Target, a DUF1905 domain-containing protein from Paucilactobacillus nenjiangensis: MESKHFTYDTKIQQSEIGKGGAFVIFPFNIKAMFDKGRVKVNAKFDGVSYSGSVVNMGLKDNDGNVCYILGITKAIRKEIQKEIGDNVNVEVDVIP

Starting nanobody, numbered sequentially rather than by an antibody scheme: QVQLQESGGGLVQAGGSLRLSCAASGTIRGFILNGWYRQAPGKERELVAGIIFNDRLYYADSVKGRFTISRDNAKNTVYLQMNSLKPEDTAVYYCAVLVLSEDDSGEIYYYWGQGTQVTVSS

The predicted pose of the binder on its target:
């Protein structure tokens, strides 16, 4: 299975209620690579490495584009000196 | 950590109404989505209605104008009011919560209810 690589800028989002964590939207359709709605990735946030999963919520935006999600840890946000609402450069290598 | 219990399903004639409830036990400190999915026989599970990030409400096109999602934060309960029901709404309805892990791993988890059957007869 071939790896796919993506690079983009996006805003850091906060989970809805309470003091939840943070995430970014992953807007590329990789449904074929998912196992049960998720796929492992190696990511970089402003060059800082993170290993985690891209997750499918089952929703699309008003233009029909996918809205997958990827967590961004508090530790990484501190290292890159960014907060909820800031733009971050995201690199993702999808690992089947 | 979170257990979800649906109620309110059943058999109803076309044009009728049902109200689904989903009570959460355990602590939900934040969610990316809290809502309802459904799965009819031979079909993929689909998101029907959700309270999602940025205080937005989502509805699938097939239910817009007929279904209303709401949440009582004090009771940790989400509701789906289903009006003008059609036979094609027949499915098992699942309550779901999508959360970020509390341990700062960045991992994202679903919690699912057991499902409640909704059957709409013509």
């Amino acid at each position: 299975m071939e790896s796919k690589h993506f690079t983009y800028d996006t805003k850091i989002q906060q989970s809805e209620i309470g003091k939840g964590g943070a995430f970014v939207i992953f807007p590329f359709n990789i449904k074929a690579m998912f196992d049960k709605g998720r796929v492992k990735v190696n990511a970089k946030f402003d060059g800082v490495s993170y290993s985690g999963s891209v997750v499918n919520m089952g929703l699309k935006d008003n233009d029909g584009n996918v809205c997958y999600i990827l967590g961004i840890t508090k530790a990484i946000r501190k290292e890159i000196q960014k907060e909820i609402g800031d733009n971050v450069n995201v690199e993702v290598d999808v690992i089947p | 950590q979170v257990q979800l219990q649906e109620s309110g399903g059943g058999l109803v004639q076309a044009g009728g109404s049902l109200r689904l409830s989903c009570a959460a036990s355990g602590t939900i400190r934040g969610f990316i989505l809290n809502g309802w999915y459904r799965q009819a026989p031979g079909k993929e599970r689909e998101l029907v209605a959700g309270i999602i990030f940025n205080d937005r409400l989502y509805y699938a096109d097939s239910v817009k104008g007929r279904f209303t999602i709401s949440r009582d934060n004090a009771k940790n309960t989400v509701y789906l009011q289903m009006n003008s029901l059609k036979p094609e709404d027949t499915a098992v309805y699942y309550c779901a919560v999508l959360v970020l892990s509390e341990d700062d791993s960045g991992e994202i988890y679903y919690y699912w209810g057991q499902g409640t059957q909704v059957t709409v007869s013509s």

The site comprised the target's S15–A22 loop, a hydrophobic patch around F23, M57 and I69, and flanking residues including R38, Y50 and L59. Every structure and outcome here was computed, not measured. Swaps always refer to the nanobody, and each variant was built on and compared with the working design, the best so far.

## Variant 1

F31I, I52T and I108W replaced residues lying against target E16/I17, L59 and V55/I69/L70, respectively. In the model, the swaps appeared to leave the nanobody much worse at binding. W108 added contacts with target R38 and S53, but framework Y37 lost its hydrogen bond to target M57. The bulky indole may have shifted the fit.

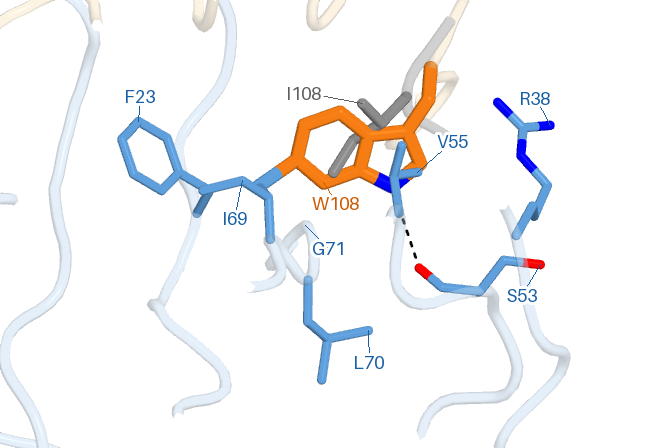
I108W beside target V55, I69 and L70, with the old side chain gray, the new orange and target residues blue. Each close-up shows one of several predicted models, with close polar atoms joined by dashes; the text counts only contacts that most of the models share.

## Variant 2

D104Q, S105I, G106W and Y110W altered CDR3. D104 had touched target T73–A75, S105 and G106 had bonded to target Y50 through their backbones, and Y110 to the target's N56/M57 backbone. The predicted effect was weaker binding. W106 spread over target Y50, L70 and T73, but all those hydrogen bonds vanished, a loss the added packing apparently could not repay.

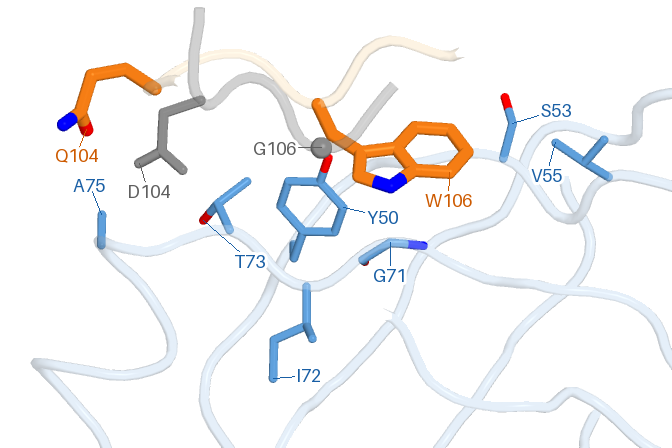
G106W and D104Q near target Y50, T73 and A75.

## Variant 3

I52R, N54H, G106S and I108L changed contacts with target L59, Q13 (marginal), Y50 and V55/I69/L70, respectively. The binding outlook was strongly negative. No reliable pose emerged, leaving the cause unknown, although arginine seems a poor partner for leucine.

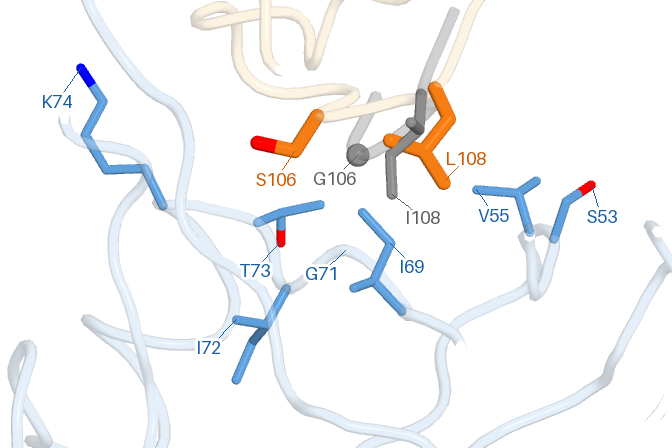
I108L and G106S near target V55, I69 and T73.

## Variant 4

F53W, L100V and E102D came next. F53 had rested on target F23, I25 and M57, and L100 on target G21/A22, while E102 had no stable partner. The model suggested improved binding, and this became the working design.

W53 kept the hydrophobic contacts, reached target S15, and hydrogen-bonded to target Q13 and, backbone to backbone, E16. V100 paired with the target's G21 backbone and touched F23, while D102 met target G20. Tryptophan offers both a broad ring and a hydrogen-bond donor, which plausibly suited this polar-rimmed patch, though the swaps were not separated.

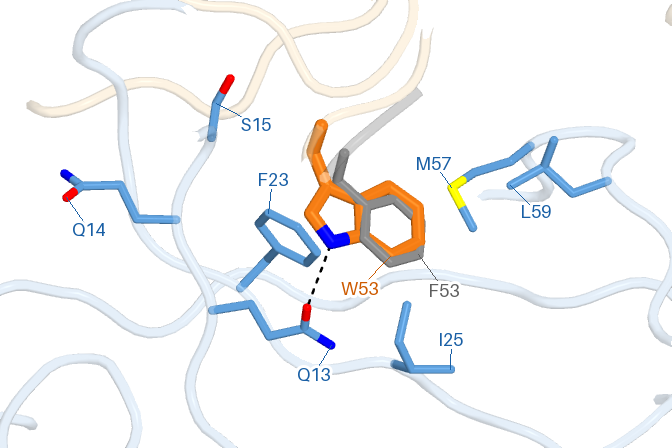
F53W among target Q13, S15, F23, I25 and M57.

## Variant 5

D104N, S105T and G106D replaced a residue now only grazing target T73–A75 and the two bonded to target Y50. Binding was predicted to weaken sharply. T105 kept its bond, but D106 had no lasting contact, perhaps because a carboxylate was costly to bury there.

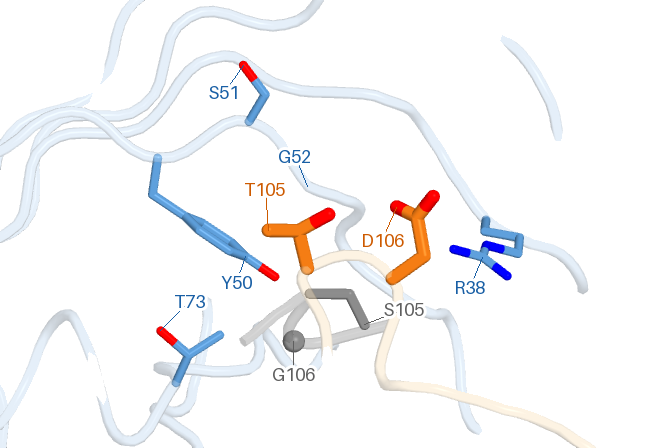
G106D and S105T near target Y50 and T73, with the old binder overlaid on the new pose.

## Variant 6

D55S, G106F and Y109S changed residues that touched target I17, bonded to Y50 and brushed R38, respectively. The computed outlook was very poor. F106 lay against target Y50 and G71–T73, but neither it nor S105 bonded to Y50. As with tryptophan, a ring at 106 probably displaced the loop's backbone.

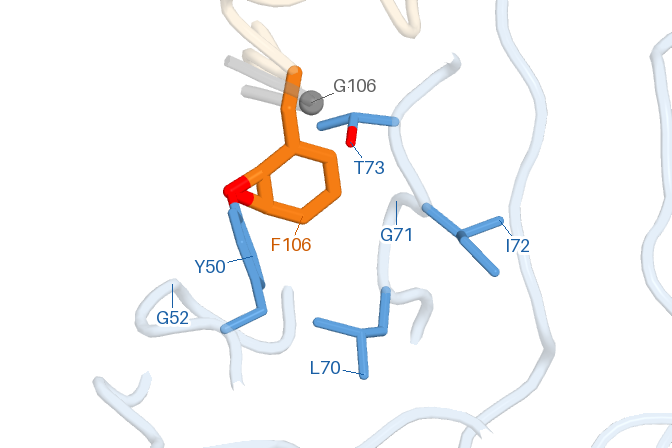
G106F beside target Y50 and G71–T73.

## Variant 7

I32K, S101V and G106N altered contacts with the target's F23/M57/I69 patch, G21 (marginal) and Y50, respectively. The modelled nanobody appeared far worse at binding. Its placement was uncertain, so the charge introduced against the hydrophobic patch was only a suspect.

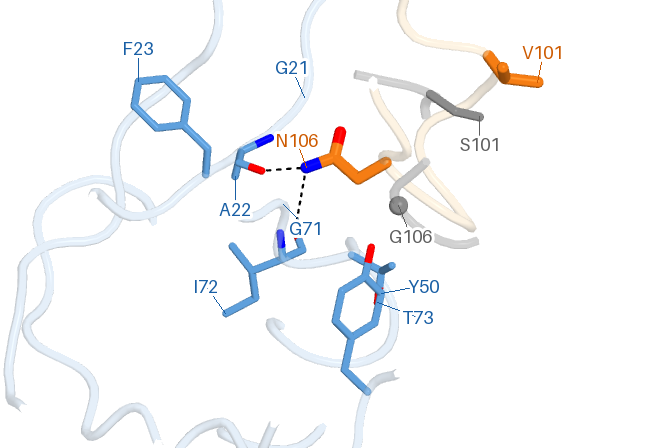
G106N and S101V near target Y50, T73 and G21.

## Variant 8

G30N, L33V, D55R and G106A were combined. G30 had skimmed target I17–G20 and L33 target M57/L59, while D55 had touched target I17 and G106 had bonded to target Y50. Stronger binding was predicted, and all four swaps joined the working design.

N30 settled onto target G18–G20, and neighboring F31 gained a backbone bond to target I17. R55 bonded to the target's E16 backbone, while V33 made no lasting contact. A106 kept the Y50 bond and packed on target G71–T73, suggesting that a methyl fitted without disturbing the loop.

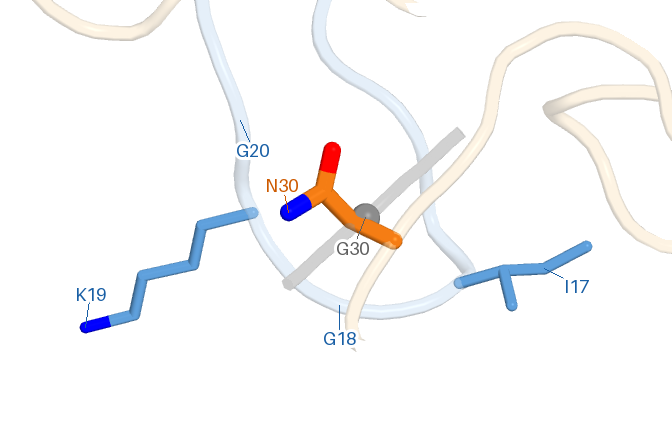
G30N beside target I17–G20.

## Variant 9

Y58F, L98K, D102A and S105W replaced residues contacting target L59/K60, M57, G20/G21 and Y50, respectively. The binding outlook was markedly unfavorable. No dependable pose was found. Removing the Y58 hydroxyl or placing lysine against target M57 could each have contributed.

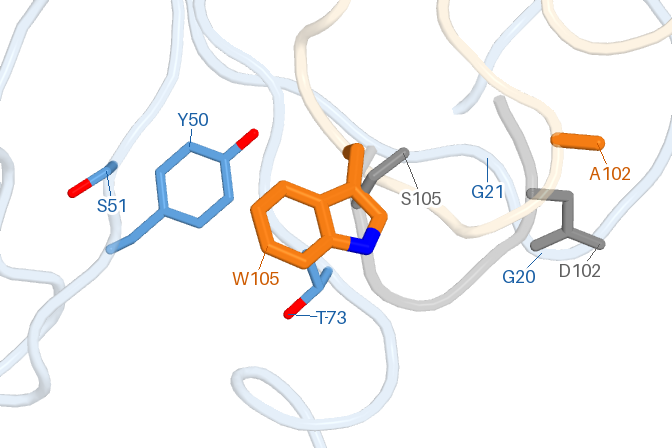
S105W and D102A near target Y50, G20 and G21.

## Variant 10

F31I, I32M, I52P and N54V changed residues touching target S15/I17, F23/I69, L59 and, faintly, E16, respectively. The model made this a much poorer binder. All four kept their partners, so contacts explained little, although R55 lost its bond to target E16. Proline may have strained CDR2.

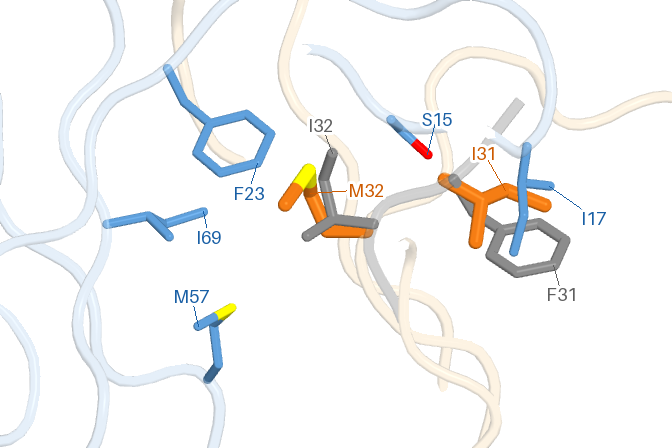
I32M and F31I near target F23, I69, S15 and I17.

## Variant 11

L98A, V100D and D103E altered a contact with target M57, another with target G21/F23, and a previously unengaged position. Predicted binding fell steeply. E103 formed a salt bridge with target K74, but D100 lost target F23 and W53 lost target M57. The new ion pair apparently could not offset poorer hydrophobic packing.

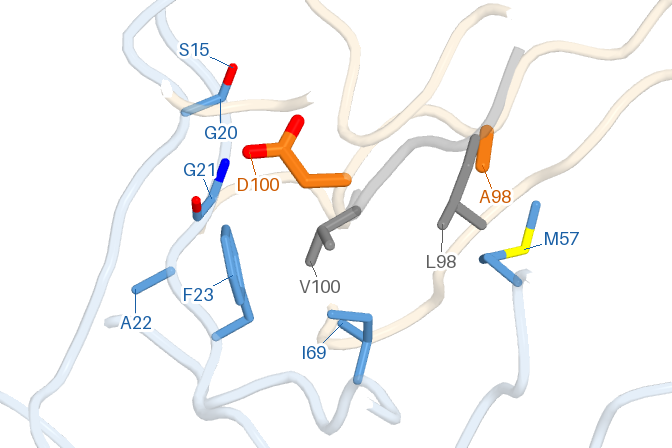
V100D and L98A near target G21, F23 and M57.

## Variant 12

N30L, L98I and I108L replaced residues on target G18–G20, M57 and V55/I69/L70, respectively. The computed outlook was strongly negative. L30 and I98 kept their partners, but L108 lost target L70 and its backbone bond to target R38, and A106 its bond to target Y50. Isoleucine's branching at 108 may have helped seat CDR3.

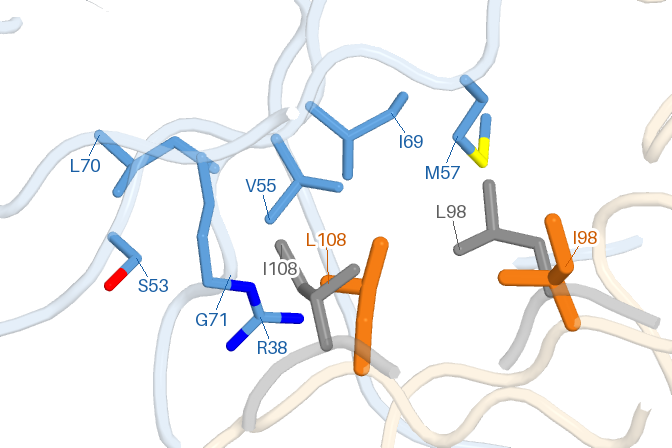
I108L and L98I near target R38, M57, I69 and L70.

## Variant 13

N30G, L98A and D102E changed contacts with target G18–G20, M57 and G20/G21, respectively. In the model, the nanobody appeared worse at binding. A98 still touched target M57 and E102 bonded to target G20, but G30 only skimmed the loop and F31 lost target S15 and I17. A flexible glycine may have loosened CDR1.

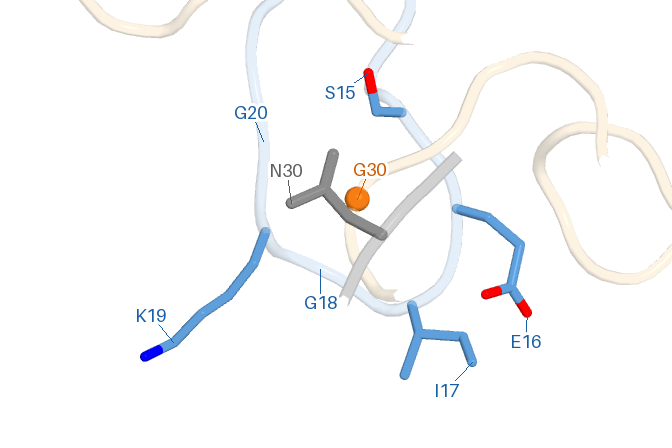
N30G beside target S15–G20.

## Variant 14

W53L, L98V, D102Y and Y110W replaced the ring spanning target Q13, F23 and M57, and residues contacting target M57, G20/G21 and N56, respectively. Binding was expected to be far weaker. L53 retained only target S15 and F23, and W110 lost the bond to target N56. Leucine was probably too small to replace the indole, and lacked its donor.

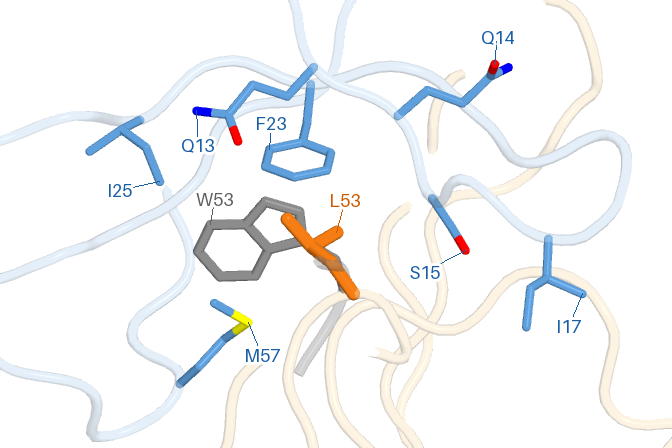
W53L among target Q13, S15, F23, I25 and M57.

## Variant 15

R55G, V99I, V100I and A106G were combined. R55 had contacted target E16/I17, V100 target G21/F23 and A106 target Y50/G71–T73, while V99 had no stable partner. The predicted outlook was neutral, and the working design stayed. I100 reproduced valine's contacts, while both glycines largely let go. R55 and A106 therefore seemed dispensable, unless the isoleucines compensated.

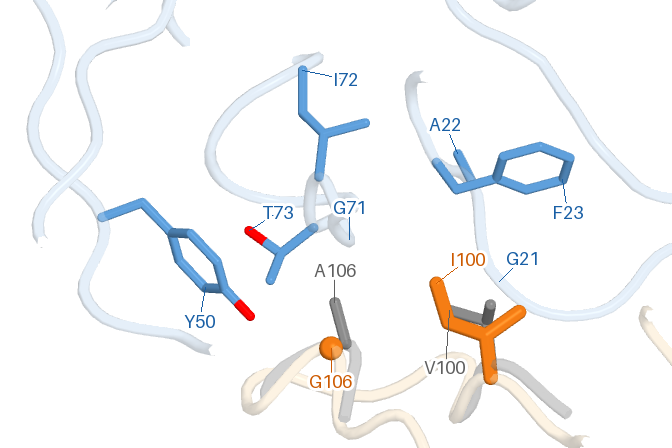
V100I and A106G near target G21, F23, Y50 and T73.

## Variant 16

I32S, Y58H, V100T and S105N changed contacts with target F23/I69, L59/K60, G21/F23 and Y50, respectively. The model pointed to much weaker binding. It gave no trustworthy pose, though making both 32 and 100 polar beside target F23 was a plausible cause.

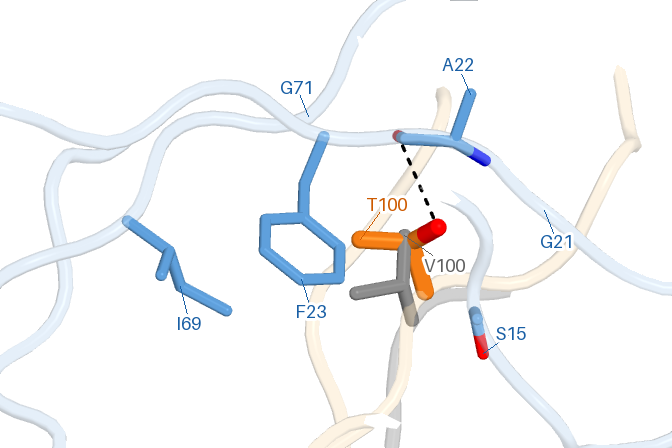
V100T near target G21, A22 and F23.

## What the target favored

Variant 8 was the best overall, carrying G30N, L33V, F53W, D55R, L100V, E102D and G106A. Its interface was confidently modelled, and its predicted binding was far better than the start's.

Final sequence: QVQLQESGGGLVQAGGSLRLSCAASGTIRNFIVNGWYRQAPGKERELVAGIIWNRRLYYADSVKGRFTISRDNAKNTVYLQMNSLKPEDTAVYYCAVLVVSDDDSAEIYYYWGQGTQVTVSS

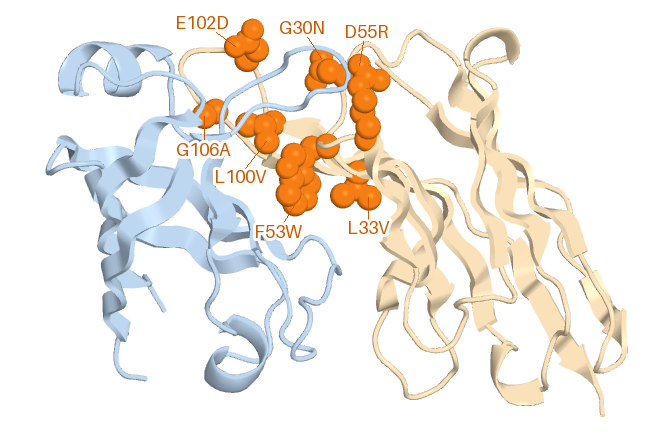
The final complex, with the target pale blue, the nanobody pale orange and changed side chains as orange spheres.

No swap was tested alone, so these preferences remain inferences. The predictions favored hydrophobic cover for the target's F23/M57/I69 patch from nanobody I32, L98, I108 and valine or isoleucine at 100, with tryptophan at 53 also reaching target Q13. Nanobody L47, I52 and Y58 covered target L59.

Around this core, they favored hydrogen bonds involving backbone atoms: nanobody F31 (with N30 alongside) and V100 to the target's S15–A22 loop, S105 to target Y50, I108 to target R38, and Y110 to target N56. Nanobody position 106 did best as alanine or glycine, while 55 appeared tolerant. The models argued against polar or charged residues at 32, 98 and 100, replacing I108, and bulky rings that gained packing in CDR3 at the expense of its hydrogen bonds.